# Replacements in a minibinder against an LPP20-like protein

The target was a lipoprotein LPP20-like domain-containing protein from Bacteroidota, possibly a single domain of it.

Target sequence: MKKLIILILITLPIFSYSQNASVSKKSWVNNPPTSKDKLYAVGIGTSASADIAERKAHLNASAKLAELVEPAVESVTSRIDSIVRGNKVLIEKNQVIRKTVIANLNNVQTIDVDKIESNGTYTAYVLVSMPKREITQNVVEQINKDKELYRAVSKSKEYKKMLKETK

Starting binder sequence: MSLRKEVKIQLIKEAWKESPDKSPEVVRRADEAVEKYVGSLSQEQLDALLDAAAEGPTAFLEAVEKMR

Here is the predicted structure of the unmutated complex.
């Protein structure tokens, strides 16, 4: 009895792997790239139309990328928290910049696409990216538009590091 | 409102600009529905509407009617 139970447990994972054979052959579908310089996301879409499936996948990928952008913008804007600390107006301005940058990011690049057809249904996979440098560029631009905030941060080491990152 | 929701709403608006379904009246009604109804929806409801918006403004309006 115990030997039969062990054999059944061993075979279940093998069977599960074969059930995934209809998924895309592209390695990035299950293992999206990671990078110090870019954010990546993978989207999926299904439709009877290959073009609509790809549009669904691109929109899905873009939405997932946006979920990564929010903490990335928070990370960049938090770099001046110590400089604005103790000044309620500057803290509020920094938080407004955070929201403004997130709302205005739209440079989503399509890196790769794969489509699979089965029984008249297309499944599309889309890999998208956005350069992290663009986030820092937008934060710097918003700081530069606000005279009071710019005056407070422009001589700091951290602001100068941000400028170097935008090159 | 969540910034993820705001981006999804913008993606919905962009989706039918590229759609071959070009009736100006349908597009106007779809844009109006976005302004009136979409802000209170859950992330799951927005994902369903985004999927429908990829097919076009008519499919989007049908999905909105099913949620109301």

All structures and outcomes described here were computed, and none was checked by experiment.

## Design 1: L3Y and D51F

L3Y with D51F was predicted to be damaging. The binder's Leu3, in helix 1, had packed against target Glu70 and Ile102, while its Asp51, in helix 3, had formed a salt bridge with target Lys56. Phenylalanine cannot supply that charge, but no reliable complex emerged to show whether this mattered. The starting binder remained the parent sequence.

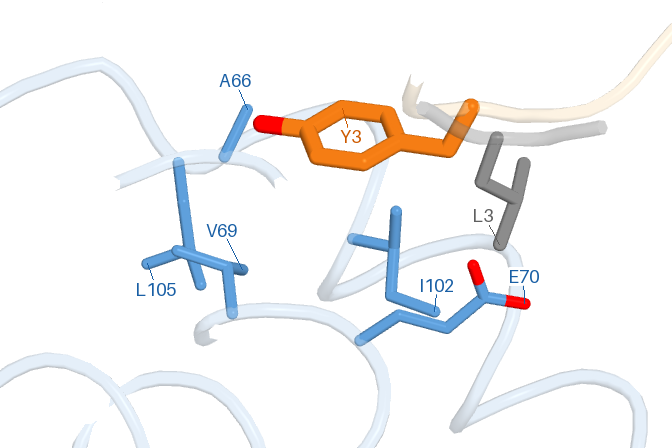
L3Y near target Glu70 and Ile102, with the old side chain gray, the new one orange and target residues blue. These views use one predicted model apiece and draw its polar contacts as dashes; the text follows the consensus of the predictions, so the two can differ.

## Design 2: A15I and L50F

A15I and L50F were predicted to destabilize the complex severely. Binder Ala15 and Leu50 had both touched target Leu59, from helices 1 and 3 respectively. The replacements kept this patch hydrophobic but changed its shape, and the binding arrangement became uncertain. Both were discarded.

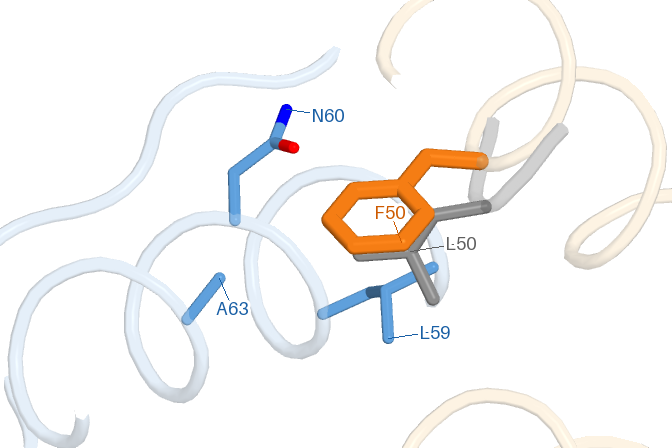
L50F beside target Leu59, Asn60 and Ala63.

## Design 3: R4F, K8S, L11K and E55D

The combination of R4F, K8S, L11K and E55D was predicted to be damaging and was dropped. The binder shifted, and its Phe4 lay against target Ala63, giving up Arg4's salt bridge to target Glu67. Its shorter Ser8 and Asp55 made no lasting contact, so the Glu55 salt bridge to target Lys56 also disappeared.

Binder Lys11 still touched target Leu59 and hydrogen-bonded to the Asn106 backbone, but left Ser62 and Ala63. That new bond apparently could not offset the losses.

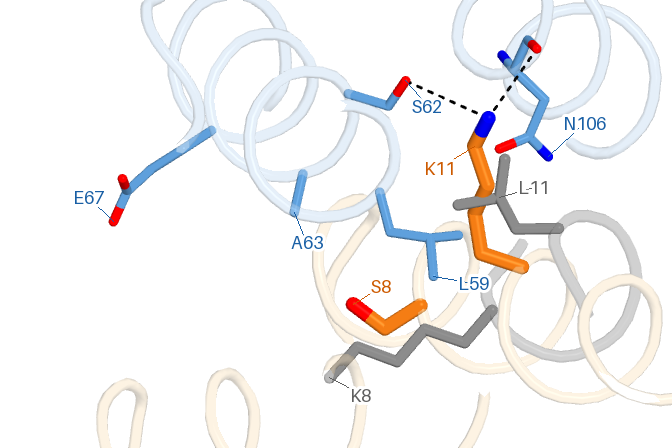
L11K and K8S with target Leu59, Ala63, Glu67 and Asn106.

## Design 4: K8L, L11H, D51W and A54D

Together, K8L, L11H, D51W and A54D were predicted to be highly damaging, leaving the parent sequence in place. Binder Ala54 had sat against target Arg55 and Lys56, with a backbone hydrogen bond to Arg55. Aspartate might seem suited to those positive neighbors, but it needs more room. With polar histidine also replacing the binder's Leu11 at target Leu59, and no dependable structure, the cause stayed open.

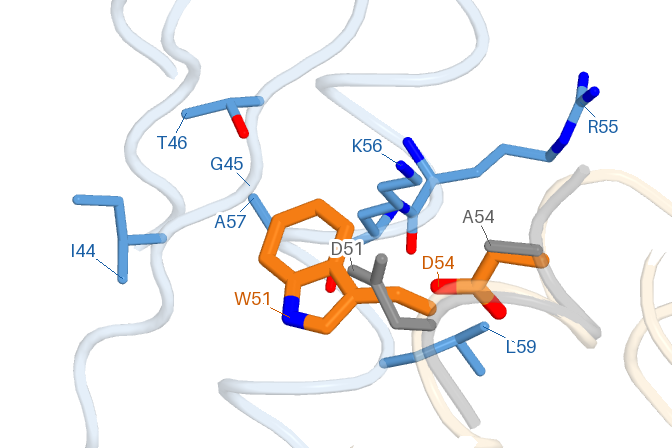
A54D and D51W laid onto the parent's pose near target Arg55, Lys56 and Leu59.

## Design 5: L3E and L50D

Strong destabilization was predicted for L3E with L50D, and neither was kept. The binder's leucines had covered target Ile102 and Leu59. Carboxylates are costly to bury against such side chains, and binder Glu3 might also have been repelled by target Glu70. This remained an inference, since the binder could not be placed reliably.

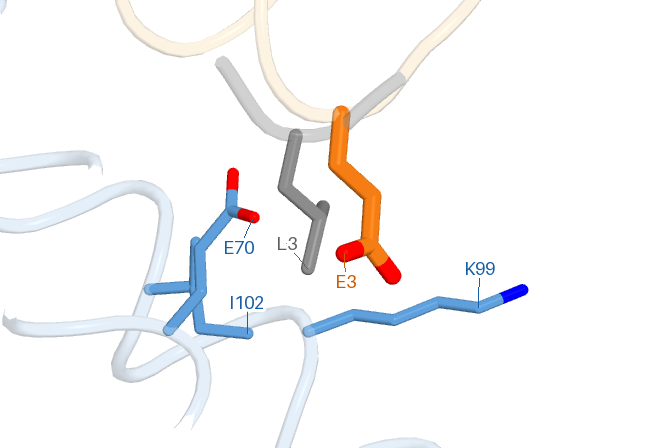
L3E among target Glu70, Lys99 and Ile102.

## Design 6: P20L and D51S

P20L plus D51S was predicted to be very damaging and was set aside. Binder Pro20 lay in a loop without persistent target contact, although proline can restrain a loop's shape. Serine at binder position 51 removed the charge paired with target Lys56 and offered little packing surface. No credible complex was available to separate these possibilities.

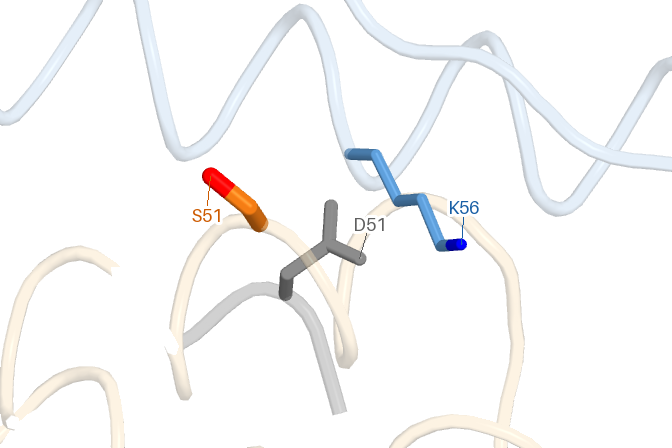
D51S overlaid on the parent's pose beside target Lys56.

## Design 7: D51Y and E55W

D51Y and E55W were predicted to destabilize the complex greatly. Binder Asp51 and Glu55 had both paired with target Lys56, and Glu55 had also touched target Ile52. The aromatic replacements left that lysine without either acidic partner, a plausible reason why no clear binding mode remained. The parent sequence stood.

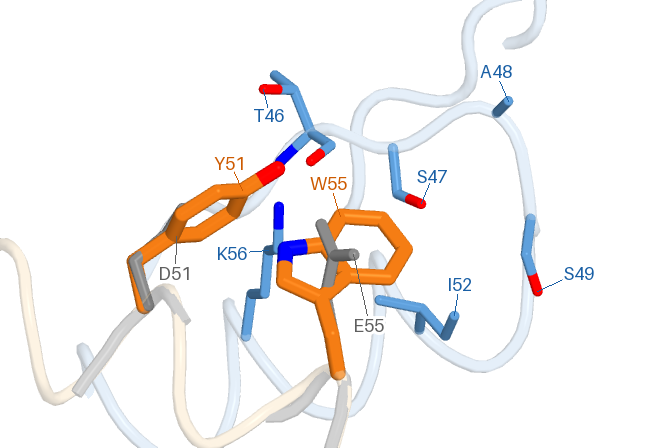
E55W and D51Y superimposed on the parent's pose near target Ile52 and Lys56.

## Design 8: L3Q, K8Y, L11V and D51G

The set L3Q, K8Y, L11V and D51G was predicted to be severely damaging and was abandoned. It put a polar group where binder Leu3 had met target Ile102, a ring where Lys8 had met target Ala63, and a shorter branch in place of Leu11. Glycine may also have loosened binder helix 3. The resulting complex was too uncertain to assign blame.

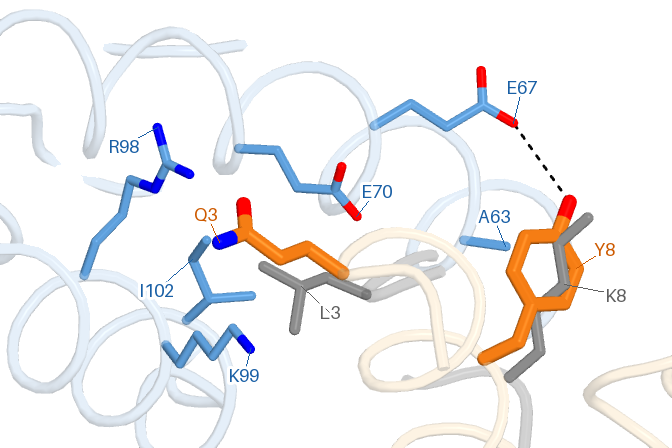
L3Q and K8Y with target Ala63, Glu67, Glu70 and Ile102.

## Design 9: L11V and E55L

For L11V with E55L, the prediction was again heavy destabilization, with no trustworthy pose. Binder Leu11 had spanned target Leu59, Ser62 and Ala63, a surface that valine may be too short to cover. Leucine at binder position 55 could not maintain the salt bridge to target Lys56. Neither replacement was retained.

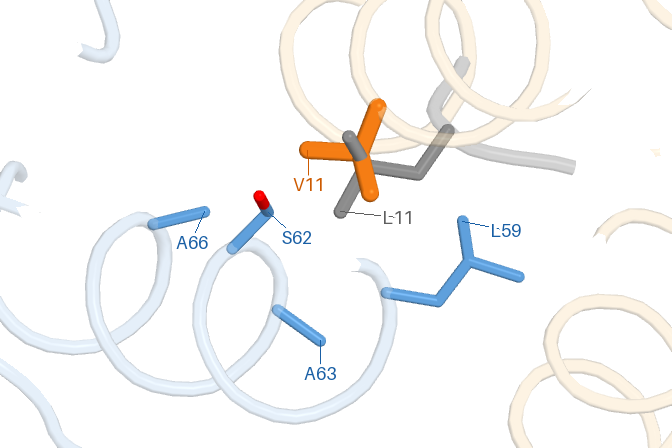
L11V facing target Leu59, Ser62, Ala63 and Ala66.

## Design 10: L3G, A15P, P20Y and L50M

L3G, A15P, P20Y and L50M were collectively predicted to be highly damaging and were rejected. Glycine removed the binder side chain that had met target Glu70 and Ile102, while proline, lacking a backbone NH, could have distorted helix 1 near target Leu59. Without a reliable structure, the milder Met50 and the loop replacement could not be judged.

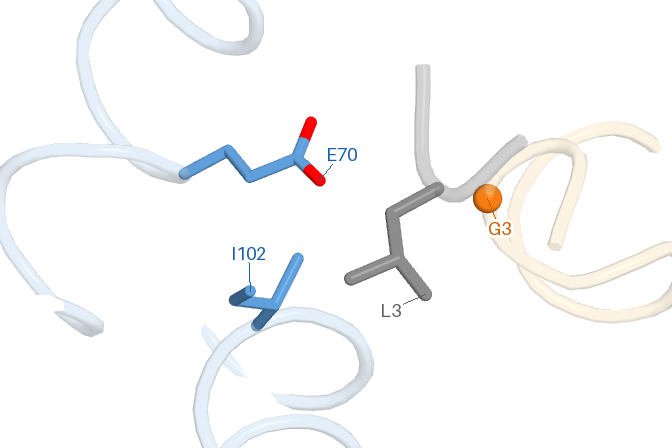
L3G laid onto the parent's pose beside target Glu70 and Ile102.

## Design 11: L3E, L11D, L50I and E55F

Combining L3E, L11D, L50I and E55F was predicted to destabilize the complex drastically. Acids replaced the binder leucines that had touched target Ile102 and Leu59, while phenylalanine replaced an acid paired with target Lys56. These mismatches could explain why the binder found no convincing position. The parent sequence was unchanged.

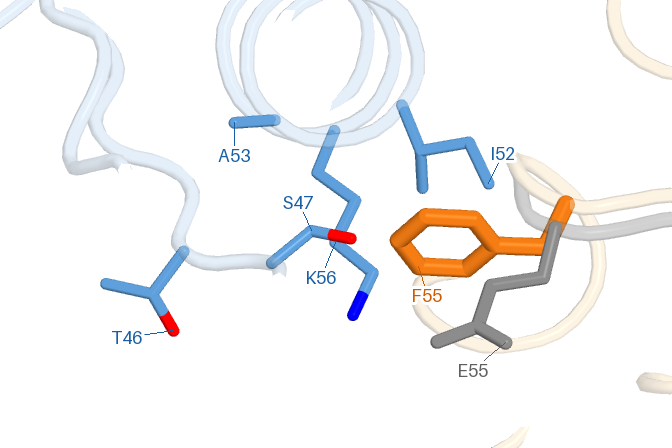
E55F overlaid on the parent's pose near target Ile52 and Lys56.

## Design 12: Q10R and K22A

Q10R with K22A was predicted to be advantageous and became the new parent sequence. Binder Gln10, in helix 1, had made no lasting contact, whereas Arg10 hydrogen-bonded to the backbone of target Ala103 and Leu105. Arginine's long reach and hydrogen-bond donors suit exposed backbone carbonyls. Binder loop position 22 stayed off the interface, so Arg10 offered the visible explanation, though it was not tested alone.

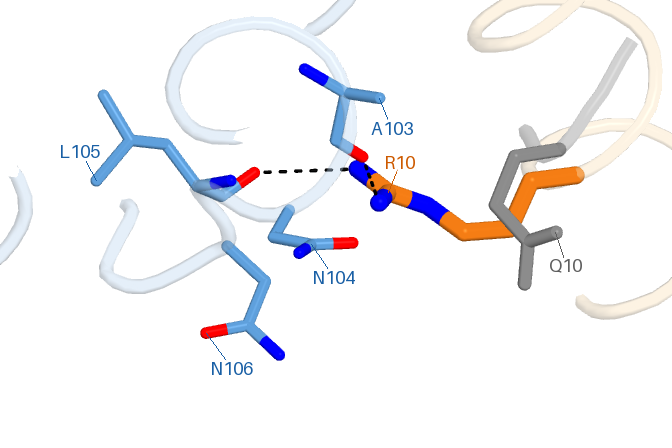
Q10R beside target Ala103, Asn104, Leu105 and Asn106.

## Design 13: L11I and E55N

Although chemically modest, L11I and E55N were predicted to be very damaging, and both were discarded. Isoleucine branches closer to the backbone than leucine, which may have spoiled the fit against target Leu59, Ser62 and Ala63. Binder Asn55 lacked the charge and length of the glutamate that had reached target Lys56. No dependable pose remained.

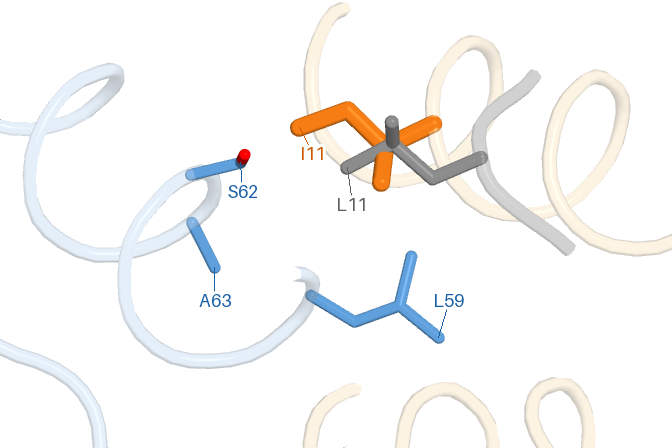
L11I against target Leu59, Ser62 and Ala63.

## Design 14: E6D, A15R, P20S and L50W

E6D, A15R, P20S and L50W were predicted to be tolerated, ranking about level with the parent sequence. Binder Trp50 kept the contact with target Leu59, added Ala63 and hydrogen-bonded to Asn60. Binder Arg15 lay against target His58 and Leu59, while Asp6 and Ser20 lost faint contacts with target Ala103 and Arg55, respectively.

The binder shifted, and its Asp21 gained a salt bridge to target Arg55. However, binder Leu3, Val7 and Arg10 lost their respective contacts with target Ile102, Ala66 and Leu105. Gains and losses seemed to cancel, and the replacements were not carried forward.

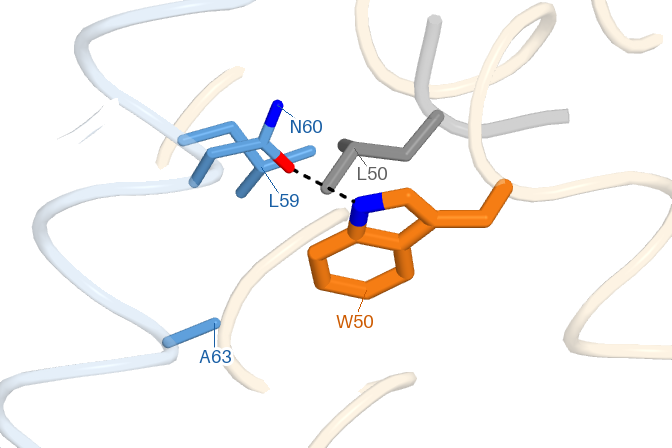
L50W with target Leu59, Asn60 and Ala63.

## Design 15: V7L and A54D

V7L paired with A54D was predicted to destabilize the complex sharply and was dropped. Binder Val7 had packed against target Ala66, and Ala54 had lain against target Lys56 while bonding through its backbone to Arg55. Both replacements added bulk at close contacts. Crowding was plausible, although no reliable structure showed it.

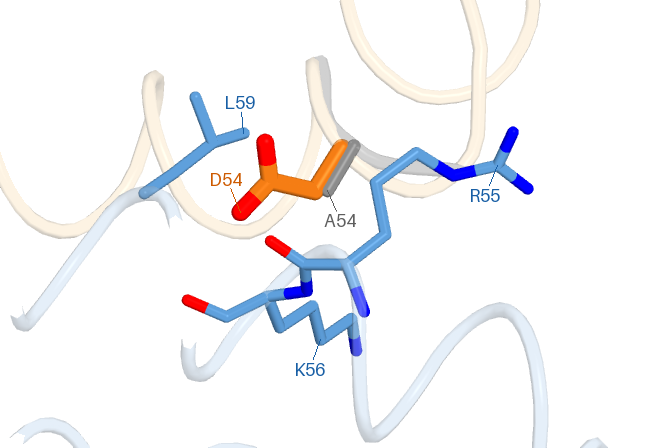
A54D superimposed on the parent's pose near target Arg55, Lys56 and Leu59.

## Design 16: K8R and W16Y

K8R and W16Y were predicted to stabilize the complex, and both entered the parent sequence. Binder Arg8 preserved lysine's contact with target Ala63 and added a salt bridge to target Glu67, whose carboxylate suits arginine's broad charged tip. Binder Gln43 also gained a hydrogen bond to Glu67, while position 16 remained off the interface.

These gains may have outweighed the loss of binder Arg10's bond to target Leu105 and binder Asp51's salt bridge to target Lys56.

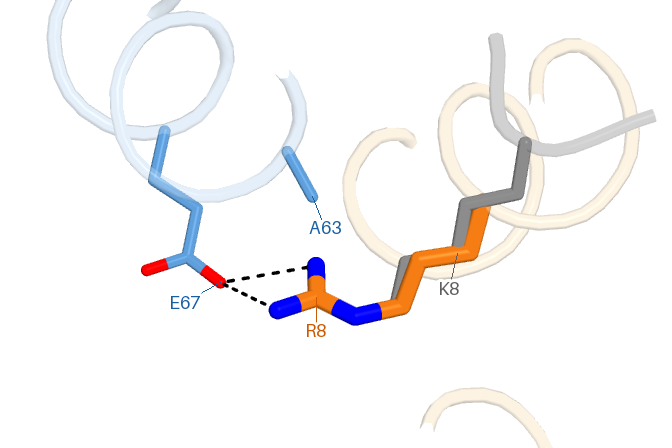
K8R beside target Ala63 and Glu67.

## Design 17: L3Y, R4Q, R28A and D51F

The group L3Y, R4Q, R28A and D51F was predicted to be advantageous and was adopted as the parent sequence. Binder Tyr3 kept the contacts with target Glu70 and Ile102 and extended to Lys99. Binder Gln4 stayed against target Glu67 and added hydrogen bonds to Glu70 and the Ala66 backbone. Binder Phe51 packed against target Lys56 and Asn60, while position 28, in helix 2, made no contact.

L3Y and D51F had been unfavorable together in design 1, so their effect depended on the surrounding sequence. Here, binder Asp51 had already lost its salt bridge, perhaps making it cheaper to replace.

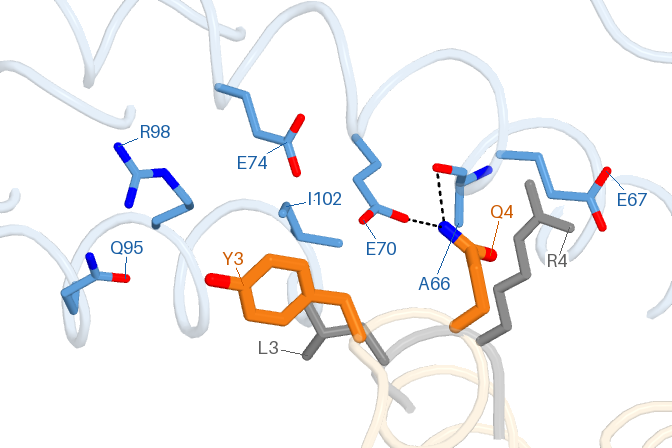
L3Y and R4Q among target Ala66, Glu67, Glu70 and Ile102.

## Design 18: E6R, V7A, R8N and L50E

E6R, V7A, R8N and L50E were predicted to be severely damaging and were not kept. In the parent sequence, binder Glu6 and Arg8 formed salt bridges with target Lys99 and Glu67, and Val7 touched target Ala66, Ile102 and Ala103. The replacements reversed one charge, removed another, trimmed the valine and put an acid where binder Leu50 had met target Leu59. Any of these could explain the absence of a reliable complex.

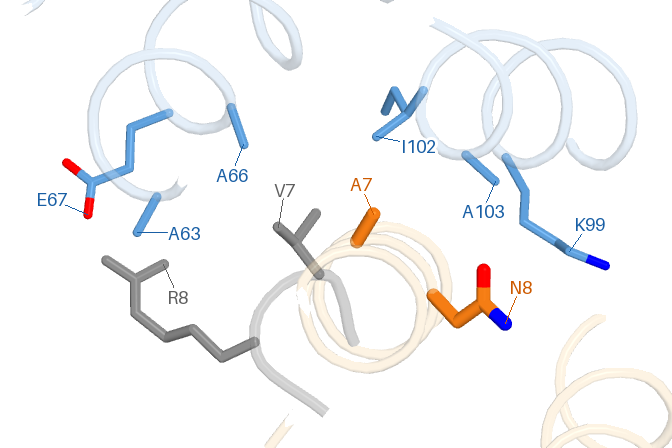
V7A and R8N with target Ala66, Glu67, Ile102 and Ala103.

## Design 19: Q43L and L50F

Q43L with L50F was predicted to destabilize the complex substantially, so the parent sequence was retained. Binder Leu43, in helix 3, could not make glutamine's hydrogen bond to target Glu67. Binder Phe50 kept target Leu59 and added Ala63, while Tyr3 gained target Ala66 and Glu55 regained target Ile52.

However, binder Tyr3 and Glu6 lost their packing and salt bridge with target Lys99, and Phe51 left target Asn60. The extra packing apparently did not compensate.

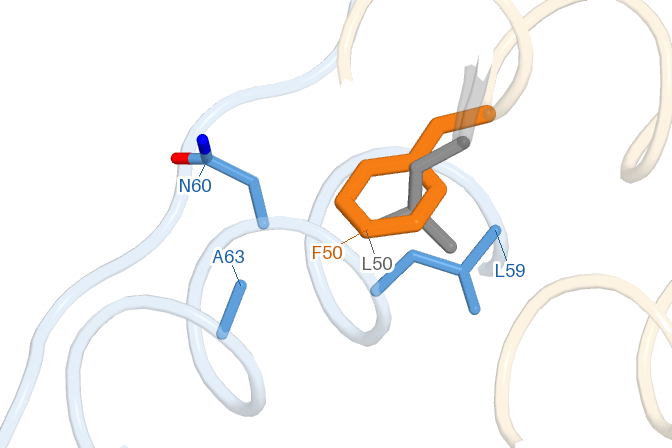
L50F near target Leu59, Asn60 and Ala63.

## The final binder and what the predictions favored

Design 17 was the best overall, with a confidently modelled interface and a far better predicted outcome than the start. It carried L3Y, R4Q, K8R, Q10R, W16Y, K22A, R28A and D51F.

Final binder sequence: MSYQKEVRIRLIKEAYKESPDASPEVVARADEAVEKYVGSLSQEQLDALLFAAAEGPTAFLEAVEKMR

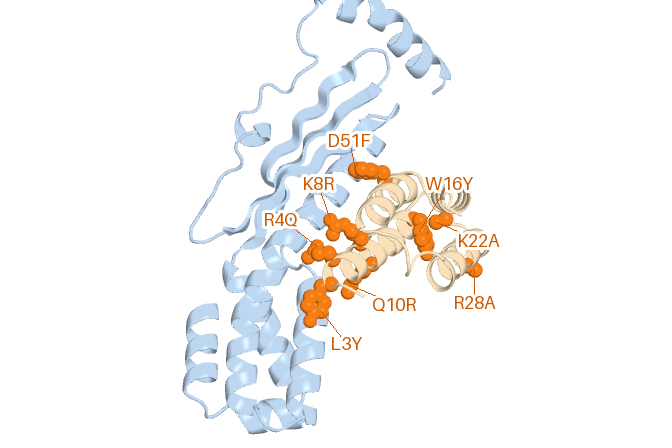
The final complex, with the target pale blue, the binder pale orange and side chains that differ from the start as orange spheres.

Because replacements always came in groups, preferences at single positions remained inferences. The predictions favored a nonpolar center, with binder Val7 against target Ala66, Ile102 and Ala103, and binder Leu11, Ala15 and Leu50 around target Leu59. Every design that changed Val7 or Leu11 fared worse, whereas positions 15 and 50 accepted larger residues in one shifted pose.

Around this center, they favored complementary polar groups: binder Gln4, Arg8 and Gln43 at target Glu67, binder Glu6 at target Lys99, and binder Glu55 at target Lys56. Binder Arg10 ended up resting on target Ala103, and the small Ala54 kept its backbone bond to target Arg55. Aromatic residues suited binder positions 3 and 51 only alongside the other retained replacements.

The predictions argued against acids at binder positions 3, 11, 50 and 54, glycine or proline at helical contacts, and any of the tested replacements for Glu55. They favored added contacts that left the existing hydrophobic center intact.